# Editing a nanobody against a STAS/SEC14 domain-containing protein

The target, from a Silvanigrellales STAS/SEC14 domain-containing protein: MSDENIQKNFSSNQPVTPIKEMGLEEIIQLANKIGLEYVEKRKEAERLELLRTSIRAKIMNRIELTGEKIPEARLKRLAEADMEYIELLEKIVNSRAETEKLRIRYESYKSLFDARRTMISYKKIELKTL

The starting nanobody: EVQLQASGGGLVQPGGSLRLSCAASGITISLYTMSWYRQAPGKQREVVATILTGGITGYQDSVEGRFTISRDMAKNTVYLQMNSLKPEDTAVYFCNAERILDDEYNYWGQGTQVTVSS

In silico complex, binder last:
Amino acid sequence: MSDENIQKNFSSNQPVTPIKEMGLEEIIQLANKIGLEYVEKRKEAERLELLRTSIRAKIMNRIELTGEKIPEARLKRLAEADMEYIELLEKIVNSRAETEKLRIRYESYKSLFDARRTMISYKKIELKTL
Amino acid sequence: EVQLQASGGGLVQPGGSLRLSCAASGITISLYTMSWYRQAPGKQREVVATILTGGITGYQDSVEGRFTISRDMAKNTVYLQMNSLKPEDTAVYFCNAERILDDEYNYWGQGTQVTVSS
């Protein structure tokens, strides 16, 4: 629905635990959550990209079906200048950017997990050589 | 609630003029592709004129040069100026608002009757 009540997604979702104090299980659970969000955002970005051709065609049909015969190349240029086509392009760019941000965050938490696991193993070895 | 209020129809003689109005509420017309359709008795509803969000207009061949679609953003209203009316223009005229990006956003007004007869 247009004007759907925007669920205020700004209720704090930030972890209470500082990253330096998160245990291995907390890190991998957060990484998994982010990874699932990445998949959903990537799907949305791909869906929007697939609409590029169909939306342009719909706009061309509105221009041509209601009147004037226009050479195809000009018709495409007119359709690509339409504000809804520009809006689609902006949605594609934004969705790709959000997808990349999630990928980077996922990789960062995965790297943190690996590093933390290695340090824990190293400390166990140090304790046993005492 | 989205509402499209079409008005301005009536009875005119051939060669006459009418101006149809479509006052919109619940949407901002600059975000929609606005169109006028008509339906004559026993015929399929057909598009007559369209104005895209960016302002590009298109017309059915039979009305081009005689009809003009326009918008008044301050009044949130779409118009169809109909000049040199012919008996074959007799129909119920409907206002439509659609988002081409999203099929869910497709709204219709009630029709207004236009009758051209001598």

The site comprises target residues Ile55, Lys58, Ile59, Arg62, Ile63, Leu78, Ala81, Met83, Glu84, Glu87 and Leu88 in helices, and Leu65, Thr66, Gly67 and Asp82 in loops. The binder meets it mainly through its CDR2 and CDR3 loops. Numbering runs sequentially along each chain, without an antibody scheme.

All structures and outcomes here are predicted by a model, and none is measured. Each step edits the binder's best design so far, called the template.

## Step 1

In the binder's CDR2, Thr53 rests on target Met83 and Glu84, while Gly58 grazes Ile63 and Thr66. In CDR3, Glu98 forms a salt bridge with target Arg62, and Ile100 lies against Ile55, Lys58 and Ile59. What does Thr53Leu + Gly58Gln + Glu98Gln + Ile100Lys do?

The calculation strongly disfavors it and finds no reliable binding pose. Losing the salt bridge and placing a positive charge beside target Lys58 are plausible causes, though neither is isolated.

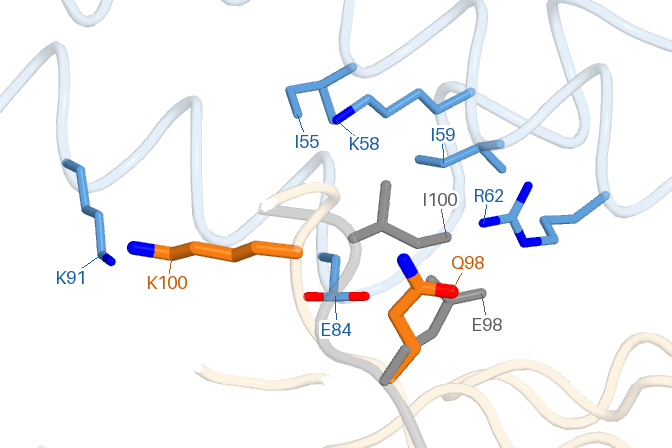
Ile100Lys and Glu98Gln, laid onto the template's pose near target Ile55, Lys58, Ile59 and Arg62, with old side chains gray, new ones orange and target residues blue. Dashes in these pictures mark polar contacts in a single prediction; the text counts only contacts that most of the models share.

## Step 2

Binder Leu52, in CDR2, contacts target Arg62 and Ile63. In CDR3, Asp103 pairs with target Lys58, and Tyr107 has no lasting contact. How does Leu52Phe + Ile100Val + Asp103Arg + Tyr107Ile fare?

It is heavily disfavored, with no dependable placement. Valine may cover less of the target's isoleucines, and arginine may repel Lys58, but any of the edits could be responsible.

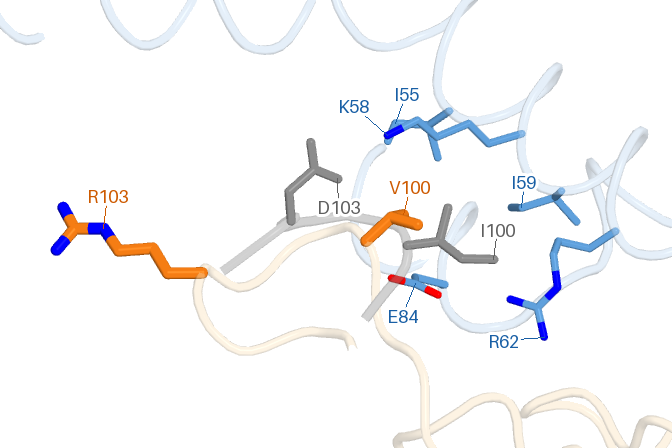
Ile100Val and Asp103Arg near target Ile55, Lys58, Ile59 and Arg62.

## Step 3

Besides its side-chain packing, binder Ile100 makes a backbone hydrogen bond to target Glu84. What happens with Ile100Phe alone?

The calculation comes down firmly against it, leaving the pose uncertain. The ring may not fit as this template presents it.

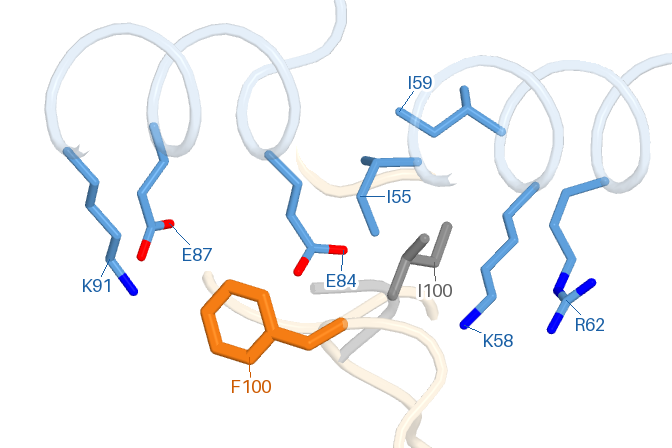
Ile100Phe on the template's pose, near target Ile55, Lys58, Ile59 and Glu84.

## Step 4

Binder Thr33, in CDR1, only brushes target Glu84. What follows from Thr33Ile?

This edit is strongly disfavored, and no clear pose emerges. So light a contact does not explain the result, although replacing a hydroxyl with hydrocarbon beside a charge could be costly.

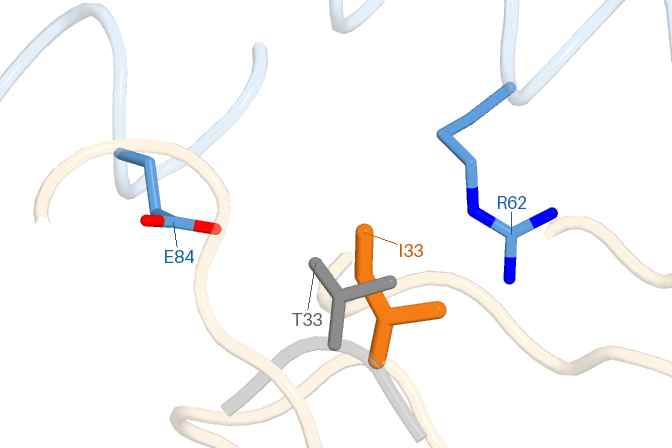
Thr33Ile near target Arg62 and Glu84.

## Step 5

In the binder's CDR2, Thr50 skims target Thr66, Thr53 lies on Met83 and Glu84, and Gly54 grazes Asp82 and Met83. Tyr59 makes backbone-to-backbone hydrogen bonds with target Thr66 and Gly67. Where does Thr50Ser + Thr53Asp + Gly54Ala + Tyr59Gln lead?

The result is sharply disfavored, with no settled placement. An aspartate near target Asp82 and Glu84 is one suspect, since like charges repel.

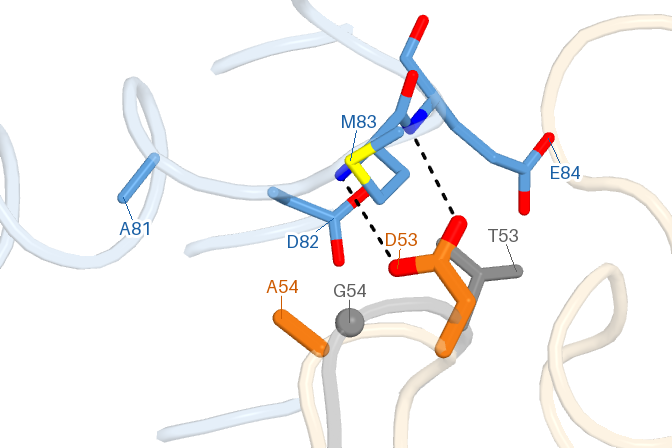
Thr53Asp and Gly54Ala near target Ala81, Asp82, Met83 and Glu84.

## Step 6

Binder Leu101, next to Ile100 in CDR3, nestles against target Ile55, Glu84, Glu87 and Leu88, and its backbone bonds to Glu84. Tyr105 has no persistent contact. How is Thr50Tyr + Ile100Lys + Leu101Asn + Tyr105Leu received?

The calculation disfavors it by a wide margin and cannot place it with confidence. Making both 100 and 101 polar probably spoils their hydrophobic packing, though the other edits may contribute.

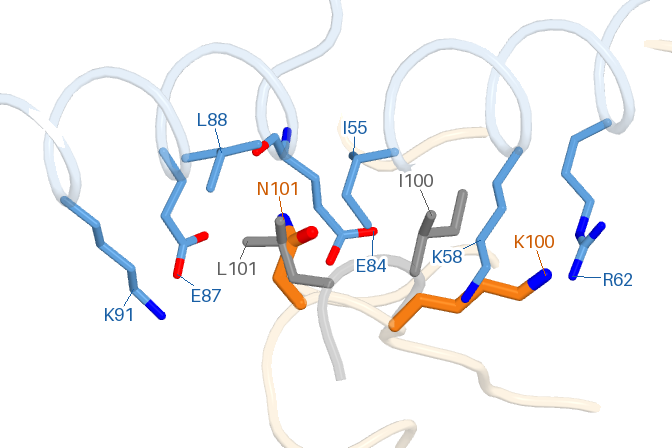
Leu101Asn and Ile100Lys on the template's pose, near target Ile55, Lys58, Glu84 and Leu88.

## Step 7

Binder Gly54 sits at the edge of target Asp82 and Met83. What is the effect of Gly54Val?

It is strongly disfavored, with no trustworthy pose. Valine branches close to the backbone, which may strain this part of CDR2 or crowd the target.

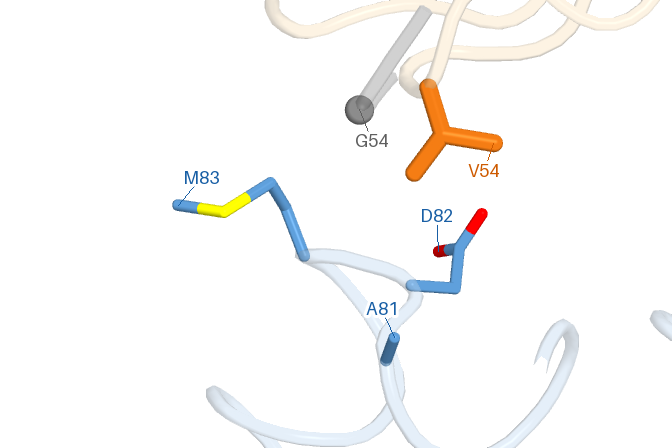
Gly54Val beside target Ala81, Asp82 and Met83.

## Step 8

Binder Leu101 touches both hydrophobic residues (target Ile55 and Leu88) and acidic ones (Glu84 and Glu87). What does the calculation make of Leu101His?

It plainly disfavors the edit, and the pose moves. Histidine keeps the backbone bond, adds a hydrogen bond to target Glu84 and rests on Glu87, but leaves Ile55 and Leu88. Binder Arg99 loses its packing and salt bridge with Glu84, and Asp103 its bridge with Lys58. The new bond apparently cannot repay these losses.

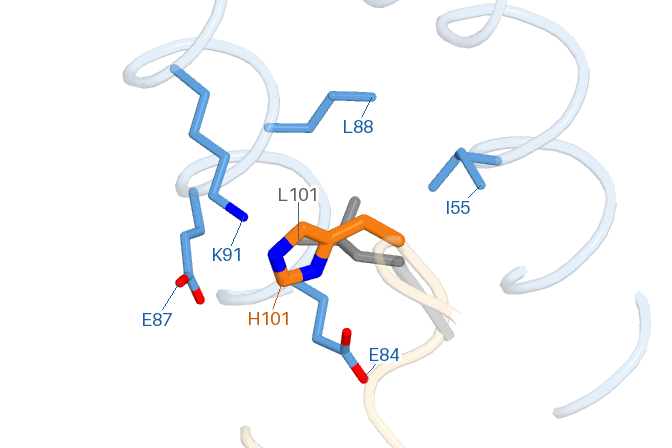
Leu101His among target Ile55, Glu84, Glu87 and Leu88.

## Step 9

Binder Gly58, in CDR2, makes only glancing contact with target Ile63 and Thr66. How does Gly58Pro compare?

It is favored by the calculation and becomes the template. Proline packs against target Ile63, and binder Thr53 gains a hydrogen bond to Asp82. The ring likely helps by covering hydrophobic surface and restricting a flexible backbone.

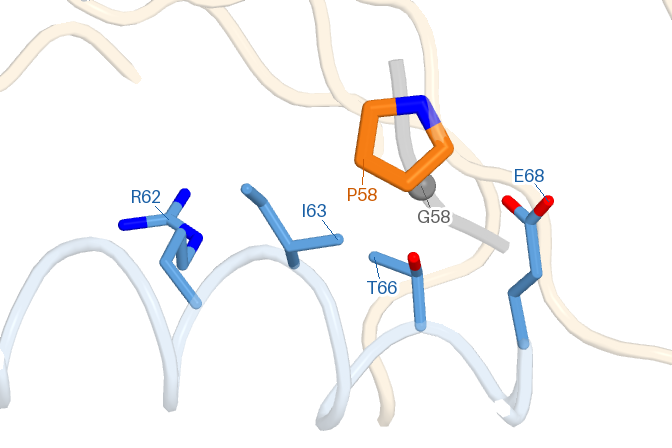
Gly58Pro near target Arg62, Ile63 and Thr66.

## Step 10

With Pro58 in place, binder Ile100 lies on target Lys58 and Ile59 and keeps its backbone bond to Glu84. What does Ile100Phe do here?

Once more it is heavily disfavored and yields no reliable pose. The change in CDR2 seems insufficient to accommodate the ring.

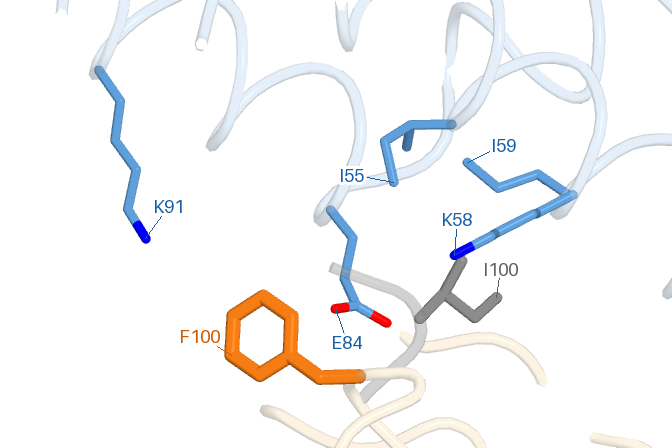
Ile100Phe on the template's pose, near target Ile55, Lys58, Ile59 and Glu84.

## Step 11

Binder Gly54 still only skims target Asp82 and Met83. What comes of Gly54Arg?

The calculation is indifferent, so the template stays. Arginine hydrogen-bonds to the backbone of target Ala81 and lies along Asp82 and Met83, while binder Thr53 loses its packing on Glu84. Gains and losses may cancel. Size alone is unlikely to explain valine's result, though the template also differs.

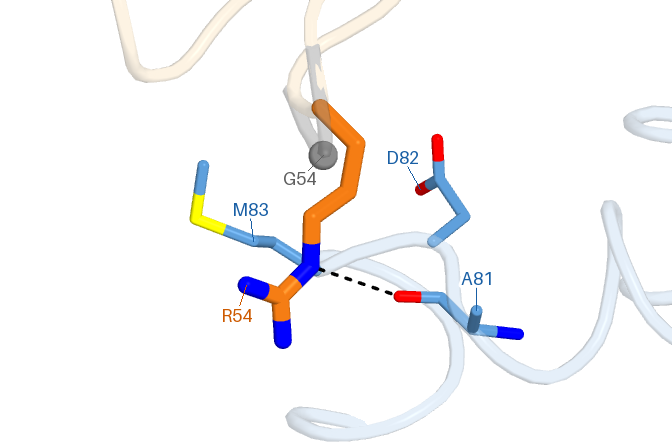
Gly54Arg beside target Ala81, Asp82 and Met83.

## Step 12

Binder Gly54 borders target Asp82 and Met83, Ile100 rests on Lys58 and Ile59, and Asp103 pairs with Lys58. Tyr105 has no steady partner. How does Gly54Ala + Ile100Phe + Asp103Pro + Tyr105Leu turn out?

The calculation favors it, and all four edits enter the template. Phe100 contacts target Lys58, Ile59, Arg62 and Glu84, keeping the backbone bond. Ala54 brushes Ala81 and Asp82, while Pro103 and Leu105 make no lasting contact. Binder Leu52 gains packing on target Arg62. Against this, the Lys58 salt bridge disappears, binder Thr53 leaves Glu84, and binder Asp102 approaches the like charges of Glu84 and Glu87.

Since Ile100Phe alone is disfavored, its companions evidently matter. Pro103 may reshape CDR3 to suit the ring, but no variant isolates that effect.

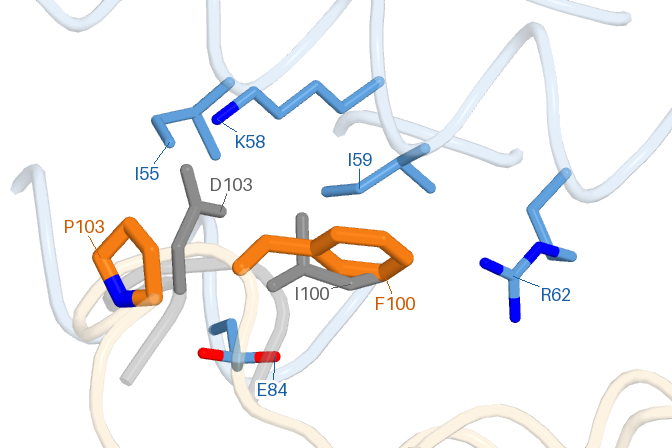
Ile100Phe and Asp103Pro near target Lys58, Ile59, Arg62 and Glu84.

## Step 13

Binder Thr50 now rests on target Arg62, and Pro58 on Ile63. Phe100 and Leu101 span the surface from Ile59 to Leu88. What happens with Thr50Ser + Pro58Ala + Phe100Trp + Leu101Phe?

This set is plainly disfavored. Ser50 adds a hydrogen bond to target Arg62, Ala58 touches Ile63 and Leu65, and Trp100 extends to Ile55. However, Phe101 lies on Glu84 and Lys91, abandoning Ile55, Glu87 and Leu88, and binder Leu52 loses Arg62. Lost leucine packing, as in step 8, or lost proline rigidity may outweigh the gains.

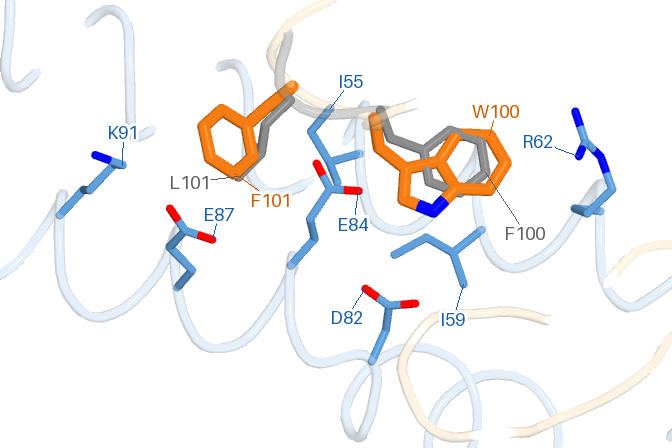
Phe100Trp and Leu101Phe near target Ile55, Ile59, Arg62, Glu84 and Lys91.

## Step 14

Binder Phe100 lies against target Lys58, Ile59, Arg62 and Glu84. What does the extra hydroxyl of Phe100Tyr bring?

It is neither favored nor disfavored, and phenylalanine stays. Tyrosine trades target Arg62 for Ile55 and retains the other contacts. Binder Tyr37 gains a hydrogen bond to Arg62, and Asp102 moves away from Glu84. Either ring seems to serve in this template.

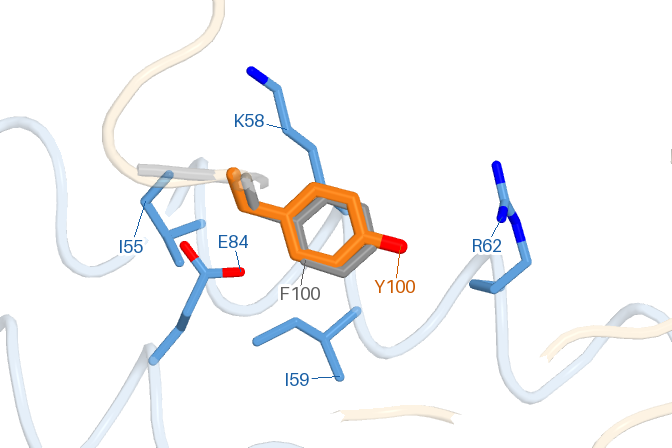
Phe100Tyr among target Ile55, Lys58, Ile59, Arg62 and Glu84.

## Step 15

Binder Arg99, in CDR3, forms salt bridges with target Glu84 and Glu87. Thr50 contacts Arg62, Pro58 covers Ile63, and Phe100 sits between Lys58 and Arg62. How does Thr50Ala + Pro58Leu + Arg99Lys + Phe100Arg fare?

The calculation strongly disfavors it, offering no convincing pose. Arginine at 100 would face positive target residues, and lysine at 99 may bridge the glutamates less well. The CDR2 edits could also contribute.

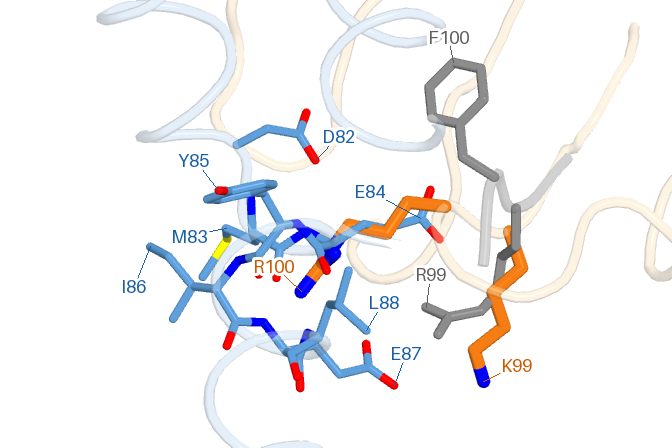
Phe100Arg and Arg99Lys on the template's pose, near target Met83, Glu84, Glu87 and Leu88.

## Step 16

Binder Thr33 lightly touches target Arg62 and Glu84, and Thr50 rests on Arg62. Phe100 covers Ile59, while Leu101 reaches Ile55 and Leu88. What results from Thr33Arg + Thr50Val + Phe100Leu + Leu101Phe?

It is heavily disfavored, and its placement is unresolved. Arg33 could repel target Arg62, and exchanging the shapes at 100 and 101 may disrupt packing, but the causes cannot be separated.

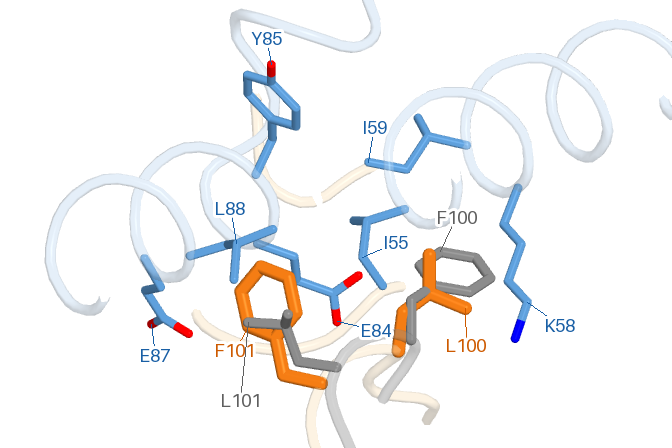
Leu101Phe and Phe100Leu near target Ile55, Ile59, Glu84 and Leu88.

## What this target wants from a binder

The best design comes from step 12 and carries Gly54Ala + Gly58Pro + Ile100Phe + Asp103Pro + Tyr105Leu. The calculation favors it greatly over the start, with moderate confidence in the predicted interface.

Its sequence: EVQLQASGGGLVQPGGSLRLSCAASGITISLYTMSWYRQAPGKQREVVATILTAGITPYQDSVEGRFTISRDMAKNTVYLQMNSLKPEDTAVYFCNAERFLDPELNYWGQGTQVTVSS

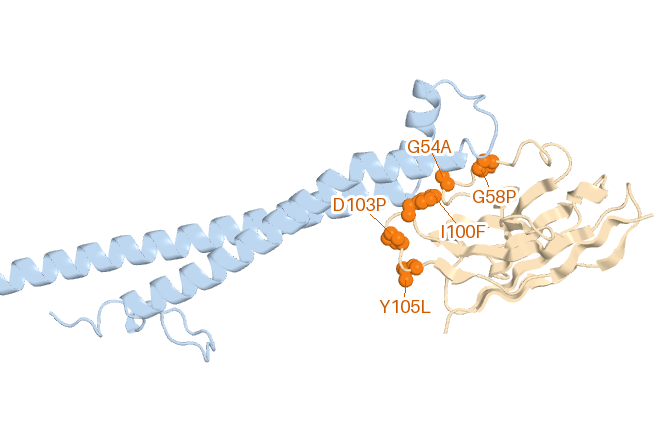
The whole final complex, with the target pale blue, the binder pale orange and side chains that differ from the start as orange spheres.

The predictions favor hydrophobic residues at binder 100 and 101, with backbones hydrogen-bonded to target Glu84. Leucine suits 101, reaching Ile55 and Leu88. Phenylalanine or tyrosine suits 100, over Lys58 and Ile59, but only alongside the other edits of step 12.

In CDR2, the predictions favor proline at 58 against target Ile63. The best design also keeps binder Leu52 on Arg62 and Ile63, Ile56 on Leu78, and Thr53 bonded to Asp82 and Met83. Its salt bridges join binder Glu98 to target Arg62, and binder Arg99 to Glu84 and Glu87. None of these retained residues is tested alone.

The predictions argue against histidine at 101 and, on the starting template, isoleucine at 33 or valine at 54. Positive charge at 100 and phenylalanine at 101 also look unpromising, though they appear only in combinations. Throughout, an added hydrogen bond is no guarantee of a more favored design, especially when hydrophobic packing is lost.